# A minibinder interface on Cys-tRNA(Pro)/Cys-tRNA(Cys) deacylase

A helical leucine, set among acidic side chains, marks the site on Cys-tRNA(Pro)/Cys-tRNA(Cys) deacylase considered here. A 64-residue minibinder meets this target with its first helix and first strand. All structures, and all gains or losses of binding, are computed rather than measured.

Target sequence: MVKTNAMRMLDKAKIEYRTKEYEVDENDLSGSHAADMMGVDHGSVFKTLVLKGEKMGYLVCCIPVDAELDLKKTARAAGDKKVEMIHMKDLLAVTGYIRGGCSPIGMKKQFPTFVEESAVLYDEIAISAGLRGQQILISPQTLVTFIRGKFASLTFE

Starting binder sequence: GEGARRRLLMKIIRRVAELMHEADRTIRYRVIAAIERGGRDYAIYEREDTGETVEVELIPEYLQ

The binder's helix lies against target Leu121 and reaches the carboxylates of Asp41, Glu116 and Glu117. Its strand runs past target Val120, Gln141, Lys150 and Phe151. Substitutions always refer to the binder, and each design is built on and compared with the reference, the best design up to that point.

## The hydrophobic patch and the amino terminus

Checked in silico, I13A looks like a large downgrade in binding. Ile13, on the binder's helix, only grazes target Val120 and Leu121. Alanine keeps no stable contact, and binder Leu9 also loses its hold on Leu121. The isoleucine may therefore support the helix and its neighbours more than it grips the target.

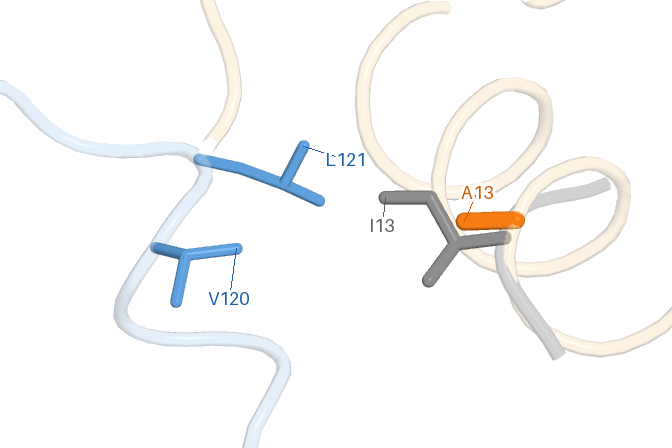
I13A near target Val120 and Leu121, with the old side chain gray, the new one orange and target residues blue. In every panel, a dashed line is a polar contact in that particular model; the discussion ignores those that don't recur across predictions.

Variant V31I behaves in the model as a binder about equivalent to the reference. Both side chains pack from the first strand against target Glu117 and Val120. The extra carbon appears to be accommodated, although binder Ile32 loses contact with target Phe151. Valine is retained.

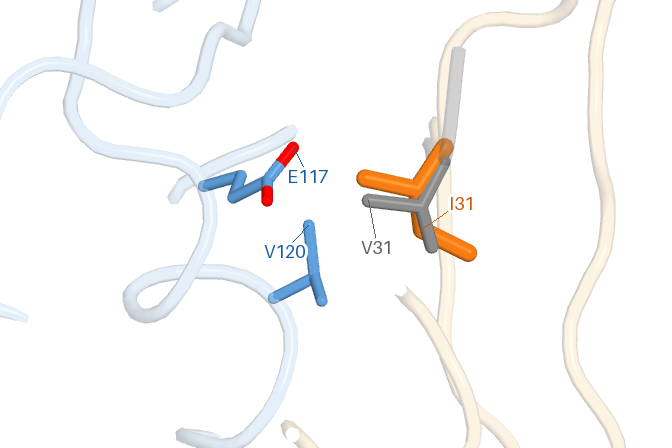
V31I beside target Glu117 and Val120.

The G1S variant shows improved predicted binding and becomes the reference. Neither residue at this terminal loop position makes a lasting contact with the target, so the interface does not explain the gain.

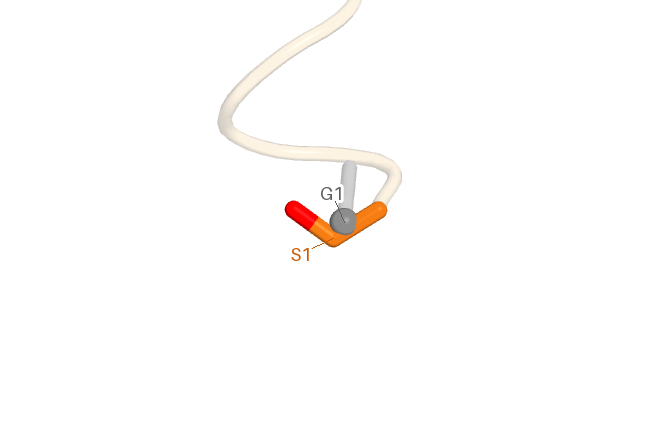
G1S, with no target residue close enough to be drawn.

## The helix face at Leu121 and Asp41

What R6E, M10T and V31Y together produce is much weaker predicted binding. No reliable pose emerges, so new contacts cannot be described. In the reference, binder Arg6 forms a salt bridge with target Asp41, Met10 rests on Glu117, Ser118 and Leu121, and Val31 sits against Glu117 and Val120. Charge reversal, lost packing and added bulk could each contribute.

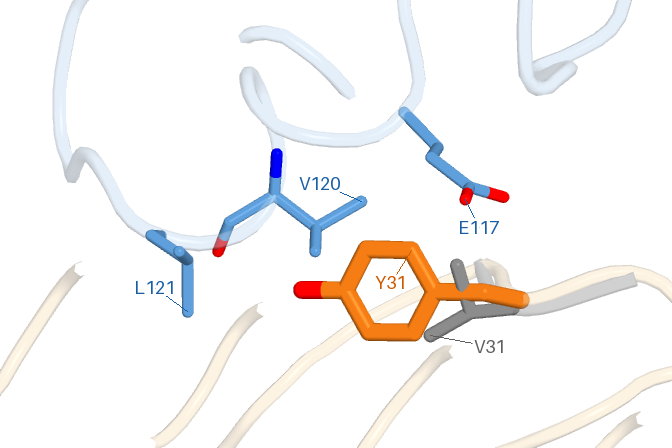
V31Y, laid onto the earlier design's pose, with target Glu117, Val120 and Leu121.

Checked in silico, M10Y looks like a severe loss of binding. Tyrosine keeps methionine's packing partners and adds hydrogen bonds to target Glu116 and Glu117. Nearby contacts rearrange: binder Ile13 now packs on Leu121, and Arg6 trades its packing there for a hydrogen bond to the backbone. Binder Arg14 loses its salt bridge to Glu116, and Arg30 leaves Lys150. The rigid ring plausibly disturbs the fit more than its hydrogen bonds repay.

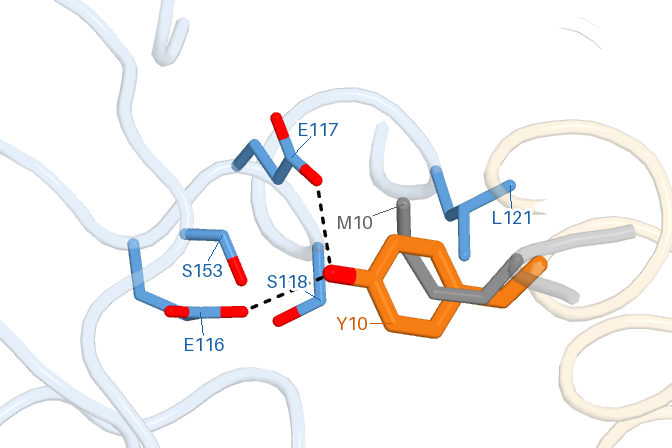
M10Y among target Glu116, Glu117, Ser118, Leu121 and Ser153.

Variant R6Y behaves as a compromised binder in the prediction. Tyrosine packs against target Leu121 and Tyr122, as arginine does, but cannot form the salt bridge with Asp41. That missing charge pair is the likely cost.

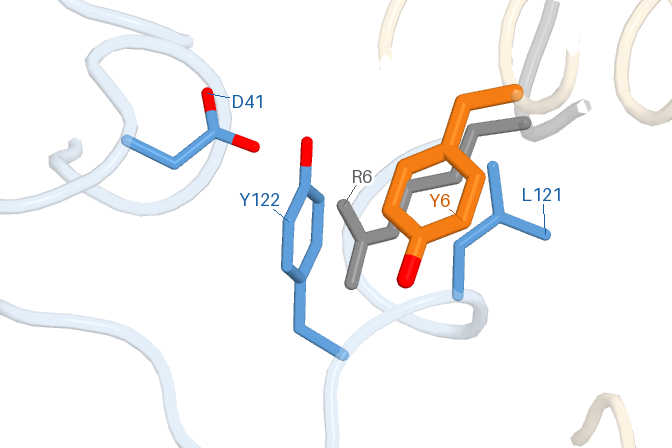
R6Y with target Asp41, Leu121 and Tyr122.

## The outer strands and the rim near Glu117

The V56R variant shows improved computed binding and is carried forward. Position 56 lies on the binder's third strand and has no persistent target contact before or after, leaving the gain unexplained.

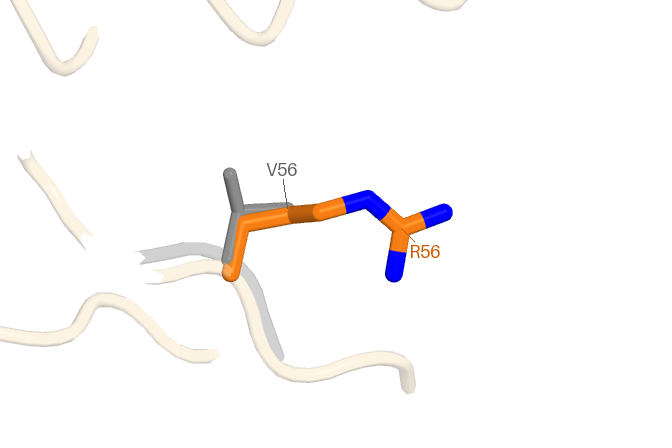
V56R, with no target residue within drawing range.

What A17R, E18D and E57L jointly produce is tighter predicted binding, and all three enter the reference. Where Ala17 on the helix makes no steady contact, Arg17 forms a salt bridge with target Glu117. Binder Arg6 also gains a hydrogen bond to the Leu121 backbone. Positions 18 (helix) and 57 (third strand) remain out of contact. Another positive charge suits this acidic patch, but its contribution is not isolated.

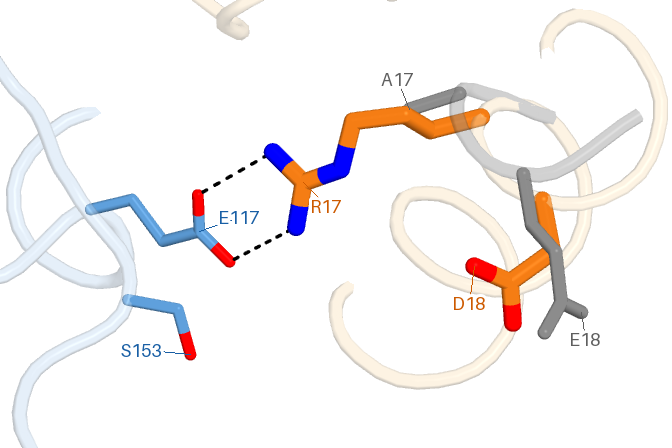
A17R and E18D near target Glu117 and Ser153.

Checked in silico, E36R leaves binding about the same and is not kept. Neither side chain engages the target from this first-strand position, so the reversed charge has no evident partner.

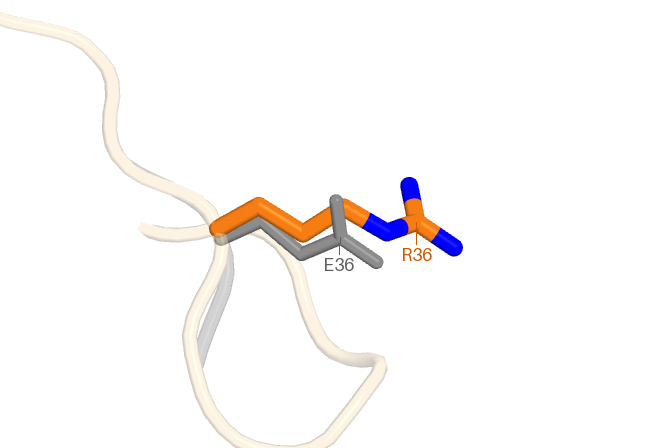
E36R, with no target residue near enough to show.

## The seam between helix and strand

The variant combining M10I, R30E and I32M behaves as a poorer binder in the model. Binder Glu30 removes a like-charge pairing with target Lys150, packs on Lys150 and Phe151, and hydrogen-bonds to the Phe151 backbone. However, Ile10 no longer reaches Leu121, Met32 keeps the backbone hydrogen bond to Gln141 but leaves Phe151, and Val31 loses Val120. Binder Arg14 gains a hydrogen bond to Ser153 while nearing the positive Lys73. Lost nonpolar packing may outweigh the local gains, though no single substitution can be blamed.

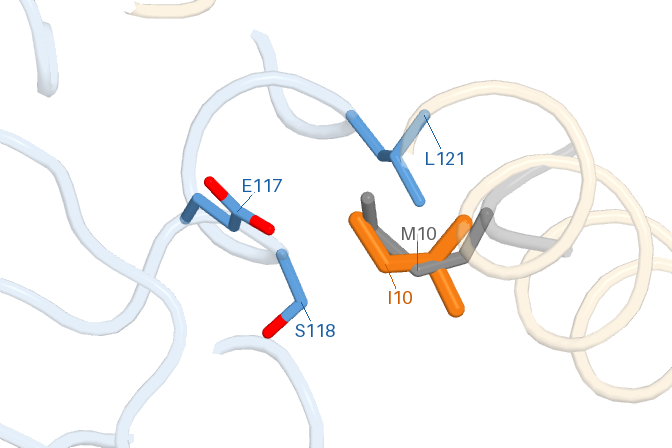
M10I beside target Glu117, Ser118 and Leu121.

The R6W variant shows reduced predicted binding. Tryptophan covers target Leu121 and Tyr122 but forfeits both the Asp41 salt bridge and the hydrogen bond to the Leu121 backbone. Binder Val31 also slips off Val120. Aromatic surface seems an inadequate replacement for arginine's polar tip.

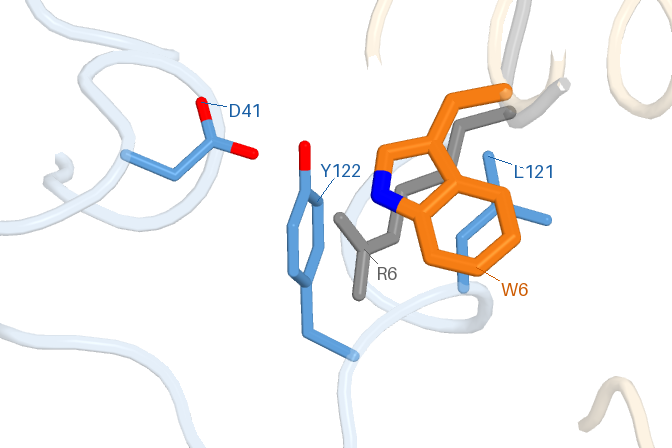
R6W with target Asp41, Leu121 and Tyr122.

What R6M produces is weaker computed binding. Methionine resembles arginine's flexible stem, yet retains only the packing on target Leu121. With the tyrosine and tryptophan results, this suggests that the charged group matters at position 6.

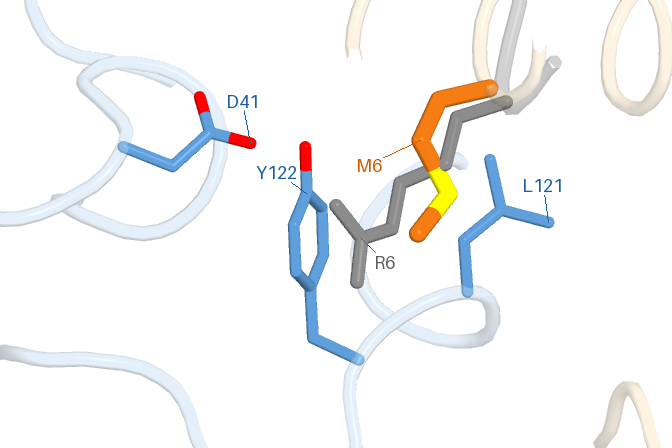
R6M with target Asp41, Leu121 and Tyr122.

Checked in silico, the combination of R6L, M10F and R30S looks like a major downgrade. Leu6 and Phe10 preserve the packing partners of the residues they replace, but position 6 loses its polar bonds, and Ser30 leaves target Lys150 and merely brushes Phe151. Binder Leu9 loses Leu121, and Arg14 loses its salt bridges to Glu116 and Glu117. The disruption at Arg14 recalls M10Y, consistent with an aromatic ring fitting poorly at position 10.

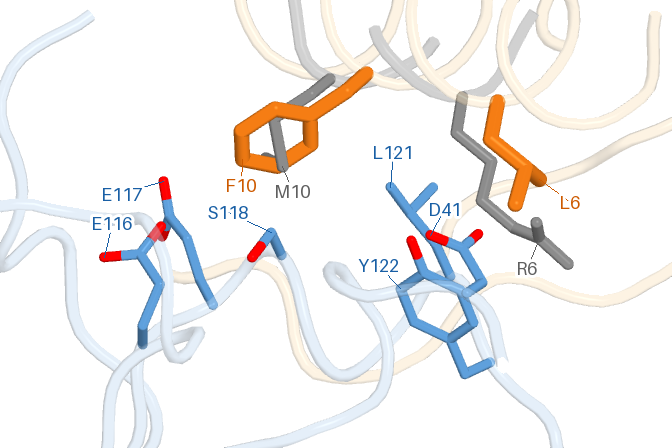
M10F and R6L with target Asp41, Glu116, Glu117, Ser118, Leu121 and Tyr122.

Variant I32T is predicted to bind about as well as the reference and is not adopted. Threonine keeps the backbone hydrogen bond to target Gln141, which needs no particular side chain. Packing on Phe151 disappears, as does binder Val31's contact with Val120, apparently at little cost.

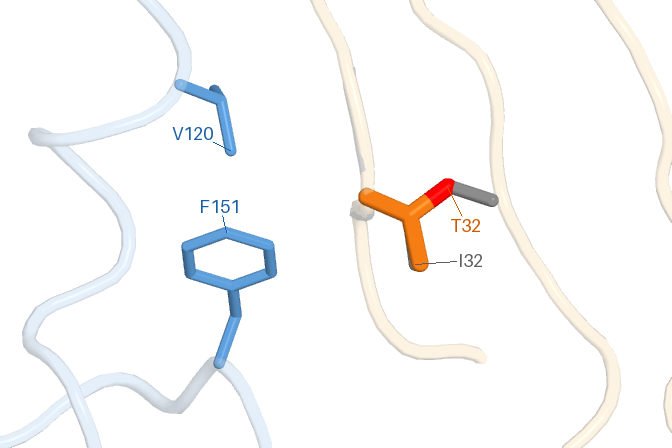
I32T near target Val120 and Phe151.

## The charged helix positions and the supporting sheet

The variant with R6Y, I13M and A33Y shows greatly reduced predicted binding. Binder Met13 packs on target Val120 and Leu121, and Tyr33 on the first strand packs on Gln141, where their predecessors touch only lightly. Tyr6 again lacks arginine's polar bonds. R6Y is unfavorable alone in an earlier reference, and the added packing does not rescue it here.

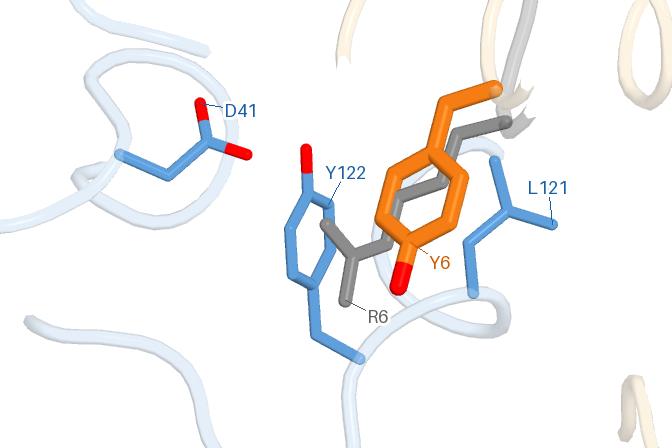
R6Y with target Asp41, Leu121 and Tyr122.

What R17P, T26S and L57E together produce is far weaker modelled binding, with no dependable pose. In the reference, Arg17 pairs with target Glu117, while Thr26 in a loop and Leu57 make no stable contact. Proline removes that charge and tends to break helices, making it a plausible but unproven cause.

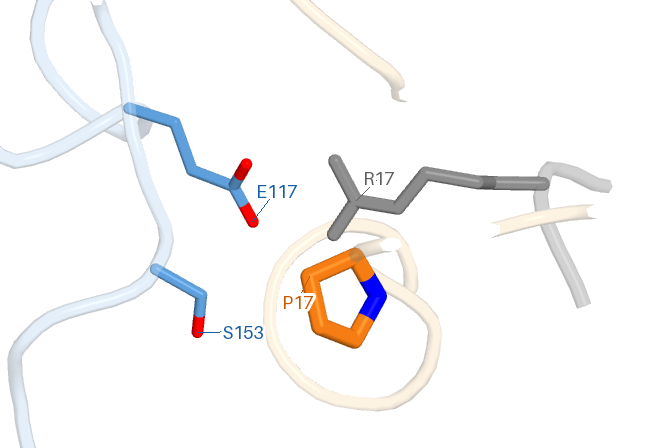
R17P, laid onto the earlier design's pose, near target Glu117 and Ser153.

Checked in silico, the set R6K, R14Y and A33N looks like a steep drop in binding. Lys6 keeps the packing and the hydrogen bond to the target's Leu121 backbone, but makes no salt bridge with Asp41. Binder Arg14, which in this reference bridges Glu116, Glu117 and Glu157, gives way to a tyrosine with only a hydrogen bond to Glu117. Asn33 adds a hydrogen bond to Gln141, while Arg30 leaves Lys150. The lost charge pairs probably dominate.

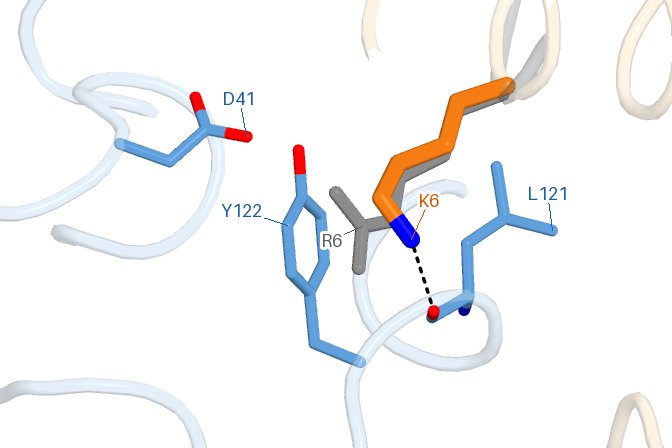
R6K with target Asp41, Leu121 and Tyr122.

Variant Y45F behaves much like the reference in the prediction and is not retained. The removed hydroxyl lies on the binder's second strand, where neither ring has a steady target contact.

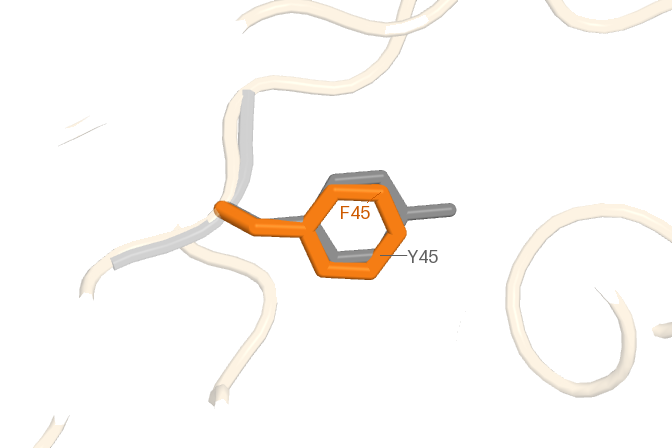
Y45F, with no target residue close enough to appear.

The variant with R6K, L9Q and R17H shows sharply reduced computed binding. Lys6 again misses target Asp41, and His17, shorter and mostly neutral, loses the salt bridge to Glu117. Gln9 still packs on Leu121 but brings a polar amide to a nonpolar contact, and binder Val31 loses Val120. The individual costs cannot be separated.

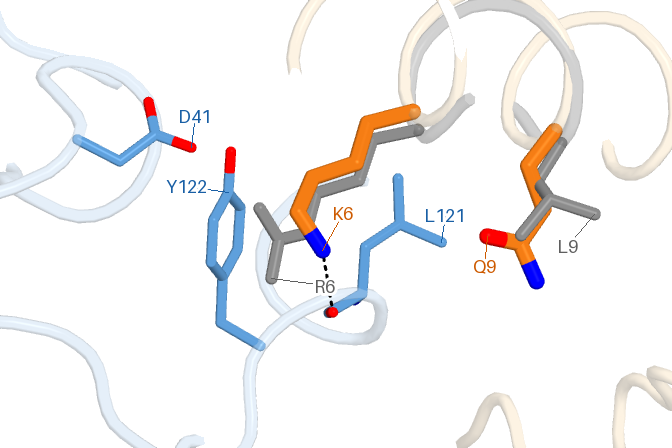
R6K and L9Q with target Asp41, Leu121 and Tyr122.

## The complete interface

The best design carries G1S, A17R, E18D, V56R and E57L. It is predicted to bind far better than the starting design, with a confidently modelled interface.

Final binder sequence: SEGARRRLLMKIIRRVRDLMHEADRTIRYRVIAAIERGGRDYAIYEREDTGETVERLLIPEYLQ

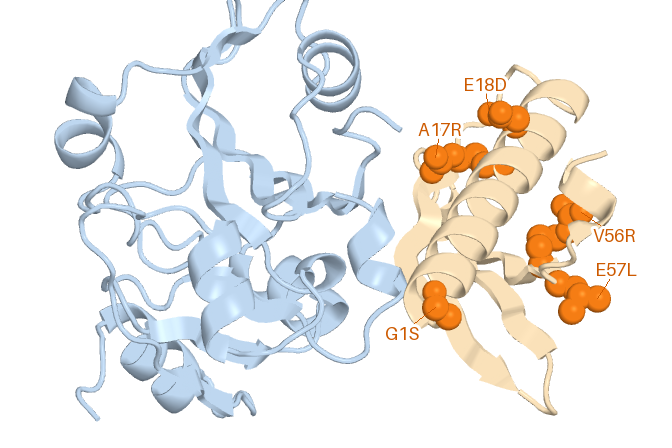
The final complex, with the target pale blue, the binder pale orange and side chains that differ from the start as orange spheres.

The predictions favor a helix that covers target Leu121 with nonpolar side chains and meets the surrounding carboxylates with arginines. Binder Arg6 has the clearest support, pairing with Asp41 while lying along Leu121 and Tyr122. Arg14 serves Glu116, Glu117 and Glu157, and Arg17 serves Glu117, although both are varied only alongside other substitutions. Between them, the models favor flexible Met10 and a side chain larger than alanine at position 13, with Leu9 completing the patch.

The strand appears more tolerant. Valine or isoleucine suits position 31, Ala34 rests on target Val120, and position 32 bonds to Gln141 through its backbone as either isoleucine or threonine. Ser1 and Arg56 are also favored, for reasons the contacts do not reveal.

The predictions argue against uncharged residues at position 6 and aromatic rings at position 10, and, less directly, against lysine at 6 or proline within the helix. Extra hydrogen bonds or packing are not expected to help when they come at the expense of the salt bridges.